Target, a bacterial ChrR Cupin-like domain-containing protein: MTKPHKEFISLDMNEGWASPPGYPSSIQQKILASDIDEERKTGSRTRLLRFDPGAFTTAPFVHDHWEEVYLVSGDLTVGNDENGNGGEAFGAPTYACRPPAVYHGPFKSNEGCVLYEIHYYEDSVSKP

Starting minibinder: NLKNLKGKISDEQAEEMFRKAVKIGERKGVKEEDFQLYKELWKKYKDKKSIEEIFALAYEELMARLAAQ

Backbone model:
């Protein structure tokens, strides 16, 4: 599967948002480009992730792909408890690069935020 | 009664996380015996470092082991 070719395009920030599986409705993604296949462990995904003001998650995340994250706007708190309290707050701009199998989060945004994220599997071609 | 994740993860929760991390890492050569690395780091650091810091330490050690193959 191949990502579509896109030249500079204006993004409609009011459309194309949906909550990822396991996320509350207050946290939504907008996929910009993707050819990721989580069953085959191939490809990559570029998305925006948006937190409404006060939105939070309750448990740490882990996944089997690399994840690079850039806090485009707003604030992000890392390490809140299951009720959304506590943690360490960061403001834009902030960046994270996390390898597979590393637990991270949970996350909260007090004022709301937008993250730019790249998810990718390392291409690994086994040759006989 | 506000808490963060530093030092508040139960032993049972940590072990579940370690098992999942090992499962994820199997595609990259992580083995069942590497579960012991996570447990030793947890025993040593659970009251001193966040779960994220412990996973970062484990990652560096595991990558060094895999690179030595």
């Amino acid at each position: 599967m191949t990502k579509p070719h896109k030249e500079f395009i204006s993004l409609d920030m009011n459309e194309g948002w949906a909550s990822p599986p396991g996320y509350p409705s207050s946290i939504q993604q907008k996929i910009l480009a993707s050819d990721i296949d989580e069953e085959r462990k191939t490809g990559s995904r570029t998305r925006l992730l948006r937190f409404d003001p006060g939105a939070f998650t309750t448990a740490p995340f882990v996944h089997d792909h690399w994840e690079e994250v850039y806090l485009v706007s707003g604030d992000l708190t890392v390490g809140n408890d299951e009720n959304g309290n506590g943690g360490e707050a960061f403001g834009a701009p902030t960046y994270a690069c996390r390898p597979p199998a590393v637990y991270h989060g949970p996350f909260k945004s007090n004022e709301g935020c937008v993250l730019y994220e790249i998810h990718y599997y390392e291409d690994s071609v086994s040759k006989p | 009664n506000l808490k963060n994740l530093k030092g508040k993860i139960s032993d049972e929760q940590a072990e579940e996380m370690f098992r999942k991390a090992v499962k994820i890492g199997e595609r990259k050569g992580v083995k069942e015996e590497d579960f012991q690395l996570y447990k030793e780091l947890w025993k040593k650091y659970k009251d001193k470092k966040s779960i994220e810091e412990i996973f970062a330490l484990a990652y560096e050690e595991l990558m060094a082991r895999l690179a030595a193959q």

Every structure and every effect on binding described here is a computed estimate, not a measurement.

Round 1. Does p.Lys3Asn/p.Glu52Ser in the binder compromise recognition of the target?

Result: No, predicted recognition is about the same, and the starting design remains the incumbent. The binder's Lys3, in a loop, only grazes target Asn80, while its Glu52, in helix 3, rests against target His104 and hydrogen-bonds to the backbone of Gly105. The variant cannot be placed reliably, so what the new side chains do is unknown.

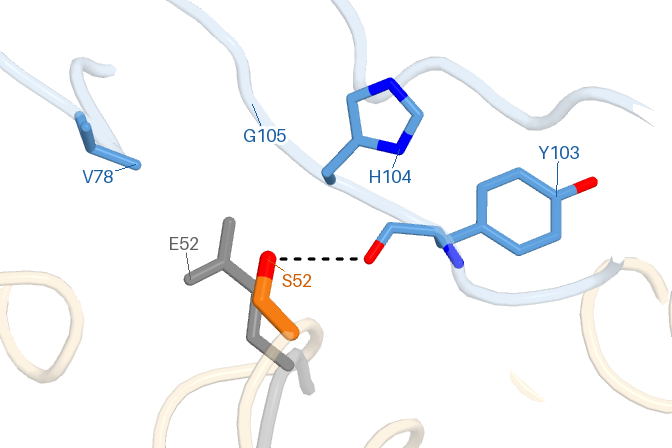
The p.Glu52Ser site, with the old side chain in gray, the new one in orange, and target Val78, Tyr103, His104 and Gly105 in blue. The close-ups each come from a single predicted structure, whose polar contacts are dashed; the text goes by what most predictions agree on, which may be fewer bonds.

Round 2. Would p.Lys28Phe/p.Phe55Tyr be a step backward for this binder?

Result: Yes, predicted binding worsens. In the incumbent, Lys28 in helix 1 forms a salt bridge with target Glu122, and Phe55 in helix 3 lies against target Val102 and Tyr103. The variant's position is uncertain, but losing the charge pair or adding a hydroxyl to a largely nonpolar contact could explain the decline.

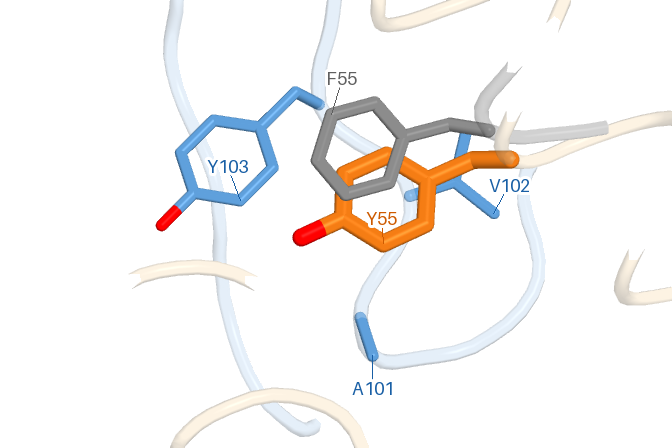
The p.Phe55Tyr site beside target Ala101, Val102 and Tyr103.

Round 3. Does p.Arg27Leu/p.Tyr59Lys damage binding to the target?

Result: It does; modelled binding suffers. The binder's Arg27, in helix 1, leans on target Lys41, and its Tyr59, in helix 3, nestles against target Trp66, Pro99 and Val102. No dependable arrangement emerges for the variant. A flexible, charged lysine seems a poor substitute for a ring on that hydrophobic patch, though losing arginine may also matter.

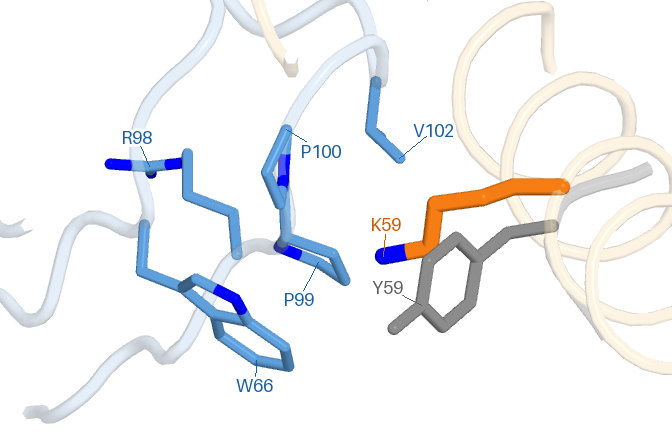
The p.Tyr59Lys site, overlaid on the earlier design's pose, with target Trp66, Arg98, Pro99, Pro100 and Val102.

Round 4. Does p.Glu16Lys/p.Ala21Arg compromise recognition of the target?

Result: Yes, recognition is predicted to weaken. Both positions lie in the binder's helix 1, where Glu16 has no lasting contact with the target and Ala21 just brushes target Ala101. The variant's placement is unresolved. Arginine may be too large for the space around alanine, although the charge reversal at position 16 could contribute.

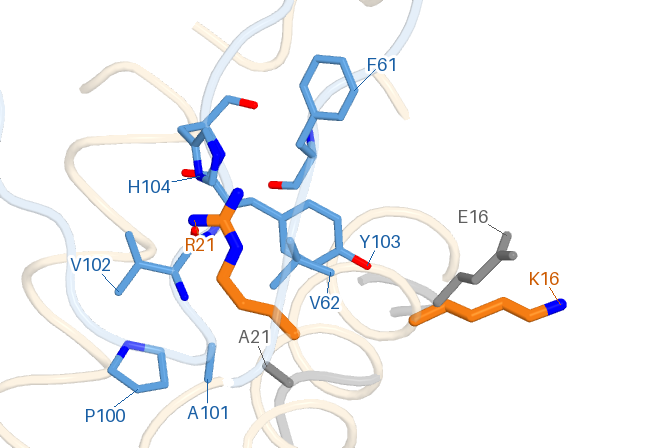
The p.Glu16Lys/p.Ala21Arg sites, overlaid on the earlier design's pose, with target Phe61, Val62 and Pro100 through His104.

Round 5. Would p.Ile24Val/p.Tyr59Gln be a step backward for this binder?

Result: Yes, computed binding worsens, and the starting design stays. Its Ile24, in helix 1, fits against target loop residues Val62, Asp64 and Ala101. Valine is one carbon smaller, and glutamine removes the ring that meets target Trp66, Pro99 and Val102. Reduced nonpolar packing is a plausible cause, but there is no trustworthy pose to check it against.

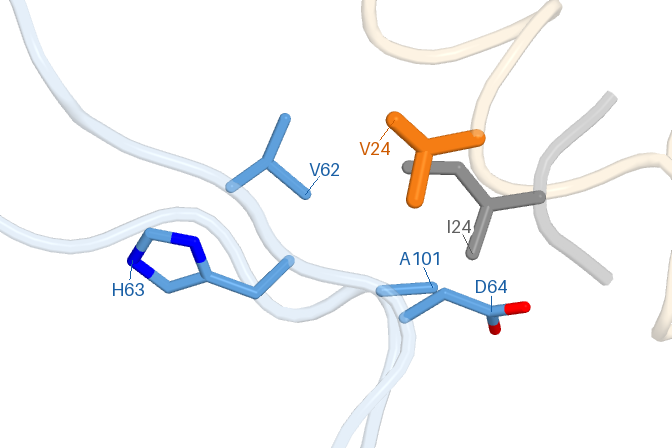
The p.Ile24Val site beside target Val62, His63, Asp64 and Ala101.

Round 6. Does p.Phe18Met/p.Glu52Ser damage binding to the target?

Result: It doesn't; predicted binding improves greatly, and both mutations enter the incumbent. Binder position 18, in helix 1, has no steady target partner before or after. Ser52 gives up glutamate's contacts with target His104 and Gly105 and only skims Val102 and Tyr103. Elsewhere, binder Met17 leaves target Pro60 and uses its backbone to hydrogen-bond to target Tyr103, while binder Tyr59 reaches target Pro100. The helices may settle more comfortably against this loop. Serine brings no gain with its round 1 partner, so it cannot simply be given the credit.

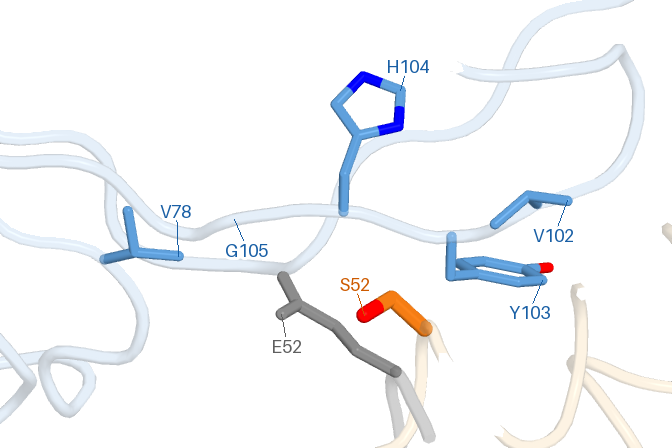
The p.Glu52Ser site beside target Val78 and Val102 through Gly105.

Round 7. Does p.Leu5Ala/p.Gly25Leu compromise recognition of the target?

Result: No, modelled recognition improves greatly, and this variant becomes the incumbent. Shortening the binder's loop residue Leu5 removes a faint contact with target Gly79. In helix 1, Leu25 now presses against target Ala101, where glycine has no stable contact. Leucine probably fills a gap and may also steady the helix, although neither mutation is tested alone.

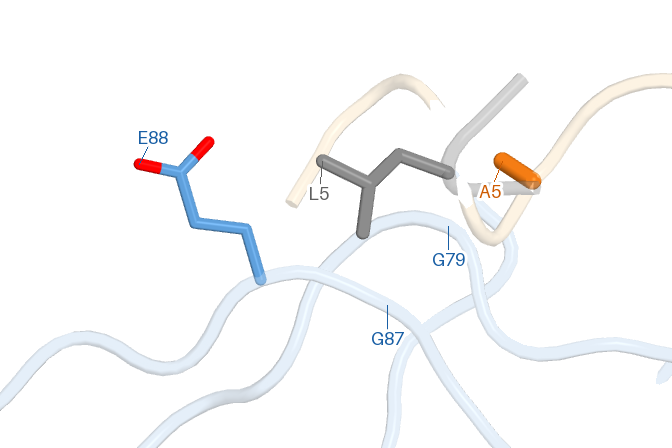
The p.Leu5Ala site with target Gly79, Gly87 and Glu88.

Round 8. Would p.Met17Phe/p.Phe55Met be a step backward for this binder?

Result: Yes, predicted binding worsens sharply. The binder's Phe17, in helix 1, meets target Pro60 and Tyr103 but lacks Met17's backbone hydrogen bond to Tyr103. Its Met55 still touches target Val102 and Tyr103. The binder shifts, gaining other contacts with target Pro60, Ala101 and Tyr103, while its Ala56 and Tyr59 lose target Val102. The added packing apparently cannot make up for the disturbed fit.

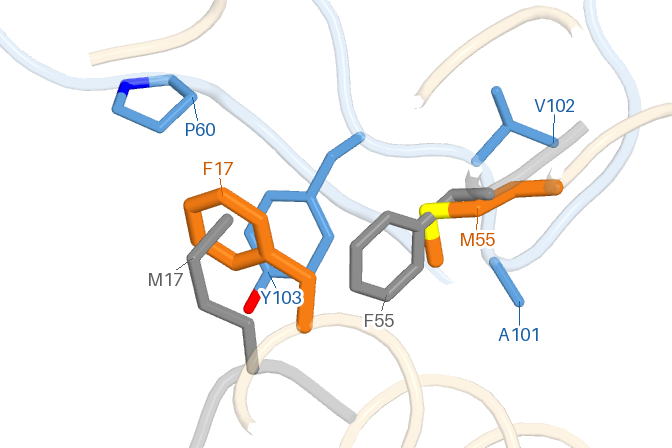
The p.Met17Phe/p.Phe55Met sites with target Pro60, Ala101, Val102 and Tyr103.

Round 9. Does p.Asn1Arg/p.Phe55Pro damage binding to the target?

Result: It does; computed binding suffers badly. Asn1, at the binder's tip, has no consistent target contact, whereas Phe55 covers target Val102 and Tyr103. The variant finds no convincing position. Proline is the likelier culprit, since it removes the aromatic ring and lacks the backbone hydrogen that helps hold a helix together.

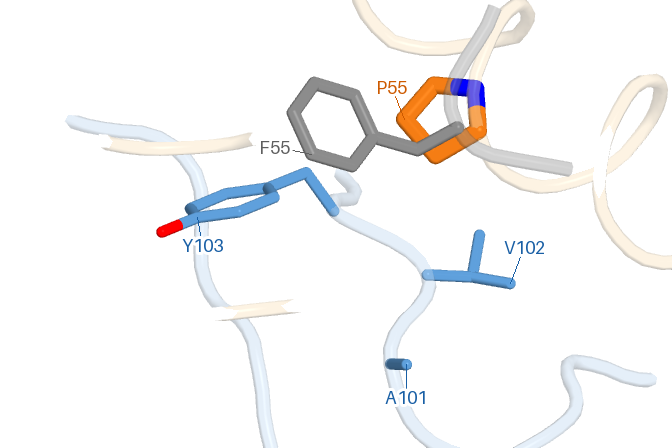
The p.Phe55Pro site beside target Ala101, Val102 and Tyr103.

Round 10. Does p.Ile24Leu/p.Ser52Tyr compromise recognition of the target?

Result: Yes, recognition is expected to weaken. The binder's Leu24 keeps isoleucine's partners and adds target His63. Where serine makes only light contact, Tyr52 lies against target Val78, Tyr103, His104 and Gly105 and hydrogen-bonds to the backbones of Gly79 and Gly105. The pose shifts, and binder Tyr59 trades target Val102 for Trp66. That displacement may outweigh the gains: more contacts need not mean a better design.

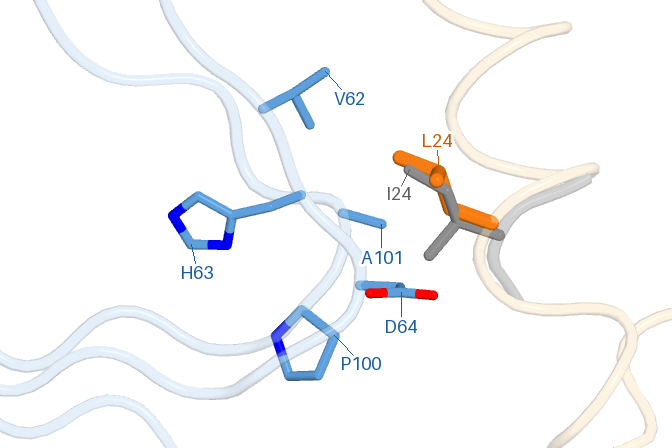
The p.Ile24Leu site with target Val62, His63, Asp64, Pro100 and Ala101.

Round 11. Would p.Lys3Asn be a step backward for this binder?

Result: No, it is a predicted step forward, and the incumbent takes on Asn3. Lys3 has no persistent target contact in this background, whereas asparagine lightly touches target Val78 and Gly79. Binder Lys8 gains a hydrogen bond to the backbone of target Gly79, and binder Tyr59 picks up target Trp66. The shorter, neutral residue may let the binder's loop sit closer. The same mutation is part of an even outcome in round 1, which suggests that context matters.

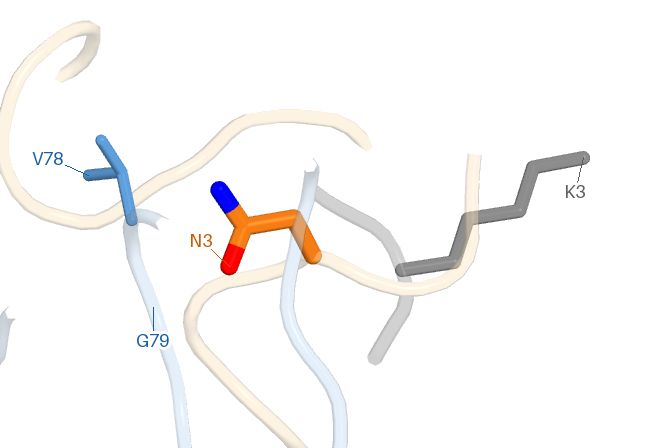
The p.Lys3Asn site beside target Val78 and Gly79.

Round 12. Does p.Ala21Ile/p.Ile24Asn damage binding to the target?

Result: It does; modelled binding suffers severely. The incumbent's Ala21 and Ile24 both face target Ala101, with Ile24 also meeting target Val62 and Asp64. The new contacts cannot be assigned with confidence. Isoleucine may crowd position 21, while polar asparagine would offer less hydrophobic surface at position 24.

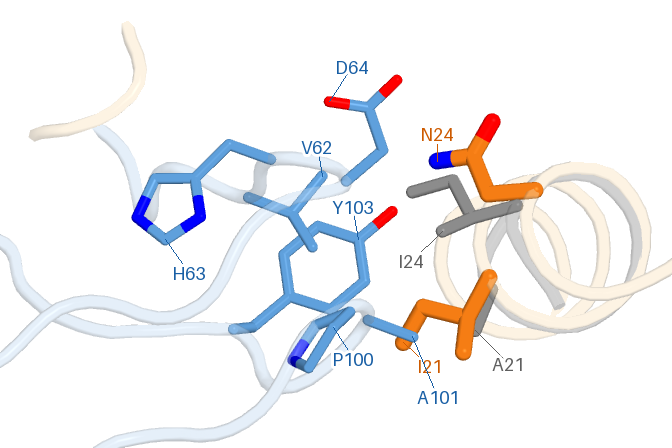
The p.Ala21Ile/p.Ile24Asn sites, overlaid on the earlier design's pose, with target Val62, His63, Asp64, Pro100, Ala101 and Tyr103.

Round 13. Does p.Lys28Tyr/p.Phe55Ile compromise recognition of the target?

Result: Yes, predicted recognition is heavily compromised. Tyrosine cannot reproduce the salt bridge from binder Lys28 to target Glu122, and branched isoleucine lacks the flat face that binder Phe55 offers target Val102 and Tyr103. Either loss could be responsible, and the variant's pose is too uncertain to say more.

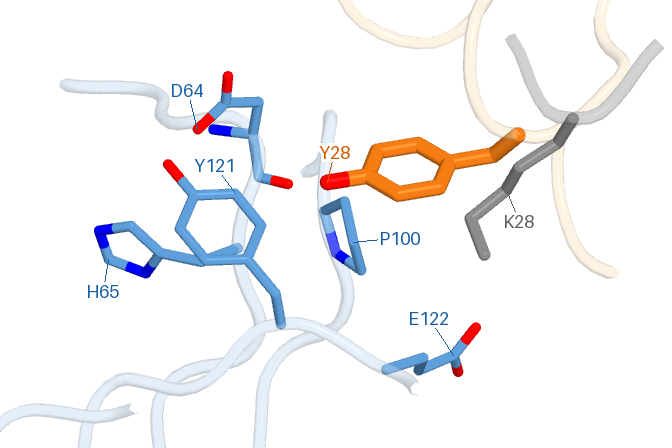
The p.Lys28Tyr site, overlaid on the earlier design's pose, with target Asp64, His65, Pro100, Tyr121 and Glu122.

Round 14. Would p.Met17Val/p.Ala21Thr be a step backward for this binder?

Result: Yes, computed binding is far worse. The incumbent's Met17 engages target Tyr103 through both packing and a backbone hydrogen bond, and its Ala21 sits just within reach of target Ala101. The variant has no well-defined placement. Both replacements branch close to the backbone, which may strain helix 1 or hinder its approach.

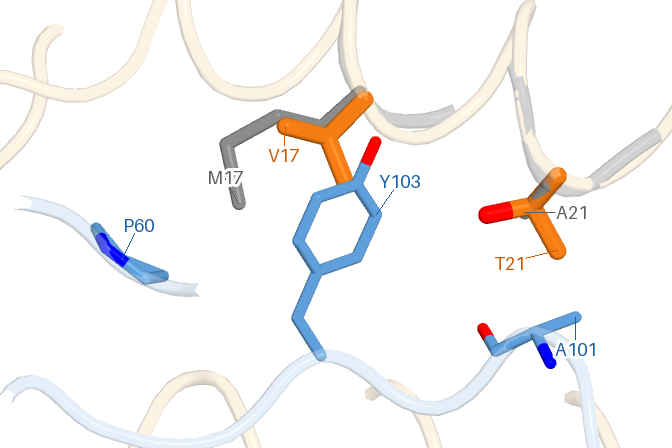
The p.Met17Val/p.Ala21Thr sites, overlaid on the earlier design's pose, with target Pro60, Ala101 and Tyr103.

Round 15. Does p.Ile24Trp/p.Arg27Trp damage binding to the target?

Result: It does; predicted binding suffers greatly. The binder adopts a different pose, and these positions leave target Val62, Asp64, Ala101 and Lys41. Its Trp24 instead meets target Arg50, Asp52, Pro53, Gly112 and Cys113, hydrogen-bonding to Asp52, while its Trp27 lies on target Trp17 and Arg50. The bulky rings presumably fit poorly at the original site.

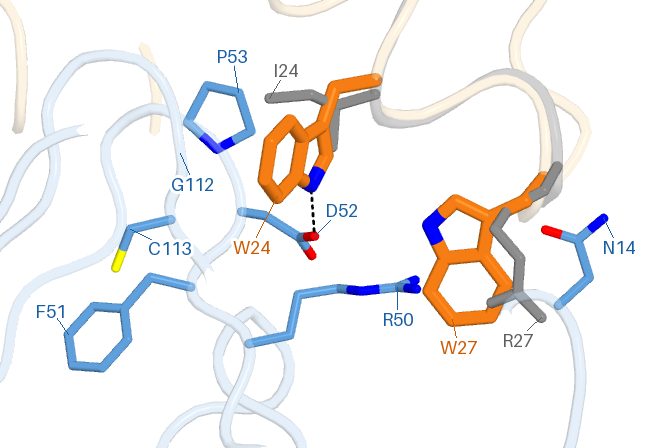
The p.Ile24Trp/p.Arg27Trp sites, with the old binder overlaid on the new pose, near target Asn14, Arg50 through Pro53, Gly112 and Cys113.

Round 16. Does p.Asn4Tyr/p.Phe55Thr compromise recognition of the target?

Result: Yes, modelled recognition declines. In the binder's loop, Tyr4 reaches target Ala59, Pro60 and Pro106, where asparagine has no regular partner. Binder Thr55 keeps target Tyr103 and, along with Ser52, gains a hydrogen bond to its backbone, but loses target Val102. Binder Ala21 settles onto target Ala101, while Lys8 and Tyr59 release target Gly79 and Trp66, respectively. The new polar bonds seem not to repay these losses.

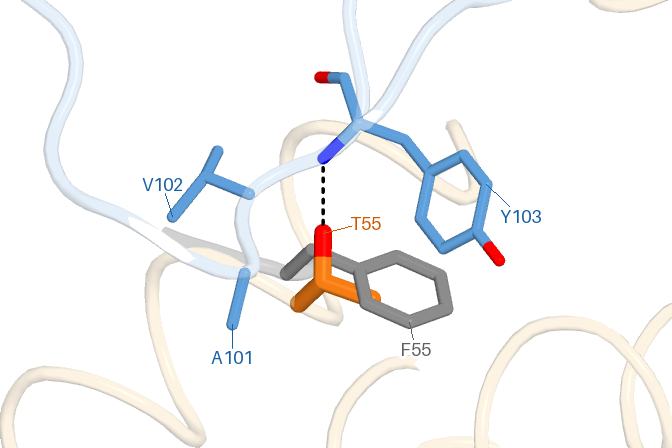
The p.Phe55Thr site beside target Ala101, Val102 and Tyr103.

Round 17. Would p.Arg27Gly be a step backward for this binder?

Result: Yes, binding is expected to worsen. Glycine gives up arginine's packing against target Lys41 and only grazes target Val125 and Lys127. The pose shifts, and binder Lys8 loses its hydrogen bond to target Gly79. This lone mutation isolates the value of Arg27, which may come from its long side chain, its greater tendency to form a helix, or both.

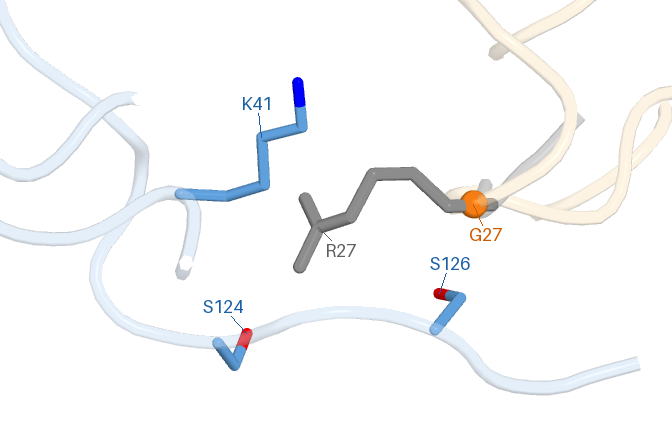
The p.Arg27Gly site with target Lys41, Ser124 and Ser126.

Which design ranks highest overall?

The round 11 variant, carrying p.Lys3Asn/p.Leu5Ala/p.Phe18Met/p.Gly25Leu/p.Glu52Ser, is predicted to bind far better than the start, and its interface is modelled with confidence.

Final sequence: NLNNAKGKISDEQAEEMMRKAVKILERKGVKEEDFQLYKELWKKYKDKKSISEIFALAYEELMARLAAQ

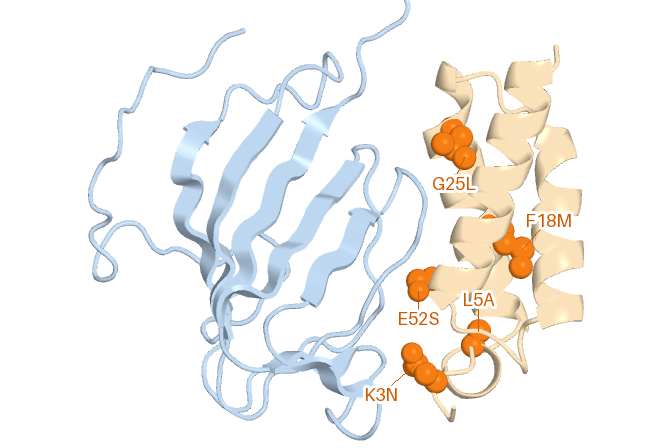
The whole final complex, with the target in pale blue, the binder in pale orange and the side chains that differ from the start as orange spheres.

What does this target want from a binder?

The predictions favor closely fitted, mostly nonpolar packing around the target loop from Pro99 to Tyr103. On the binder's helix 1, that means flexible Met17 against target Tyr103, small Ala21 and aliphatic Leu25 by target Ala101, and medium-sized Ile24 joining Lys20 on target Val62. On helix 3, they favor aromatic Phe55 and Tyr59, with Ile51 and Ala56 completing the cover of target Tyr103 and Val102.

Around this core, the preferred binder has a long Arg27 against target Lys41, a positive Lys28 opposite target Glu122, and a neutral Asn3 that appears to help Lys8 bond to target Gly79. It also carries Ala5, Met18 and Ser52, which make little or no direct contact.

The predictions argue against enlarging binder position 21, replacing the rings at 55 and 59, stripping the side chain from 27, removing the charge at 28, or gaining contacts at the cost of those with target Val102. Most of these preferences come from paired mutations, so only those at positions 3 and 27 are individually supported.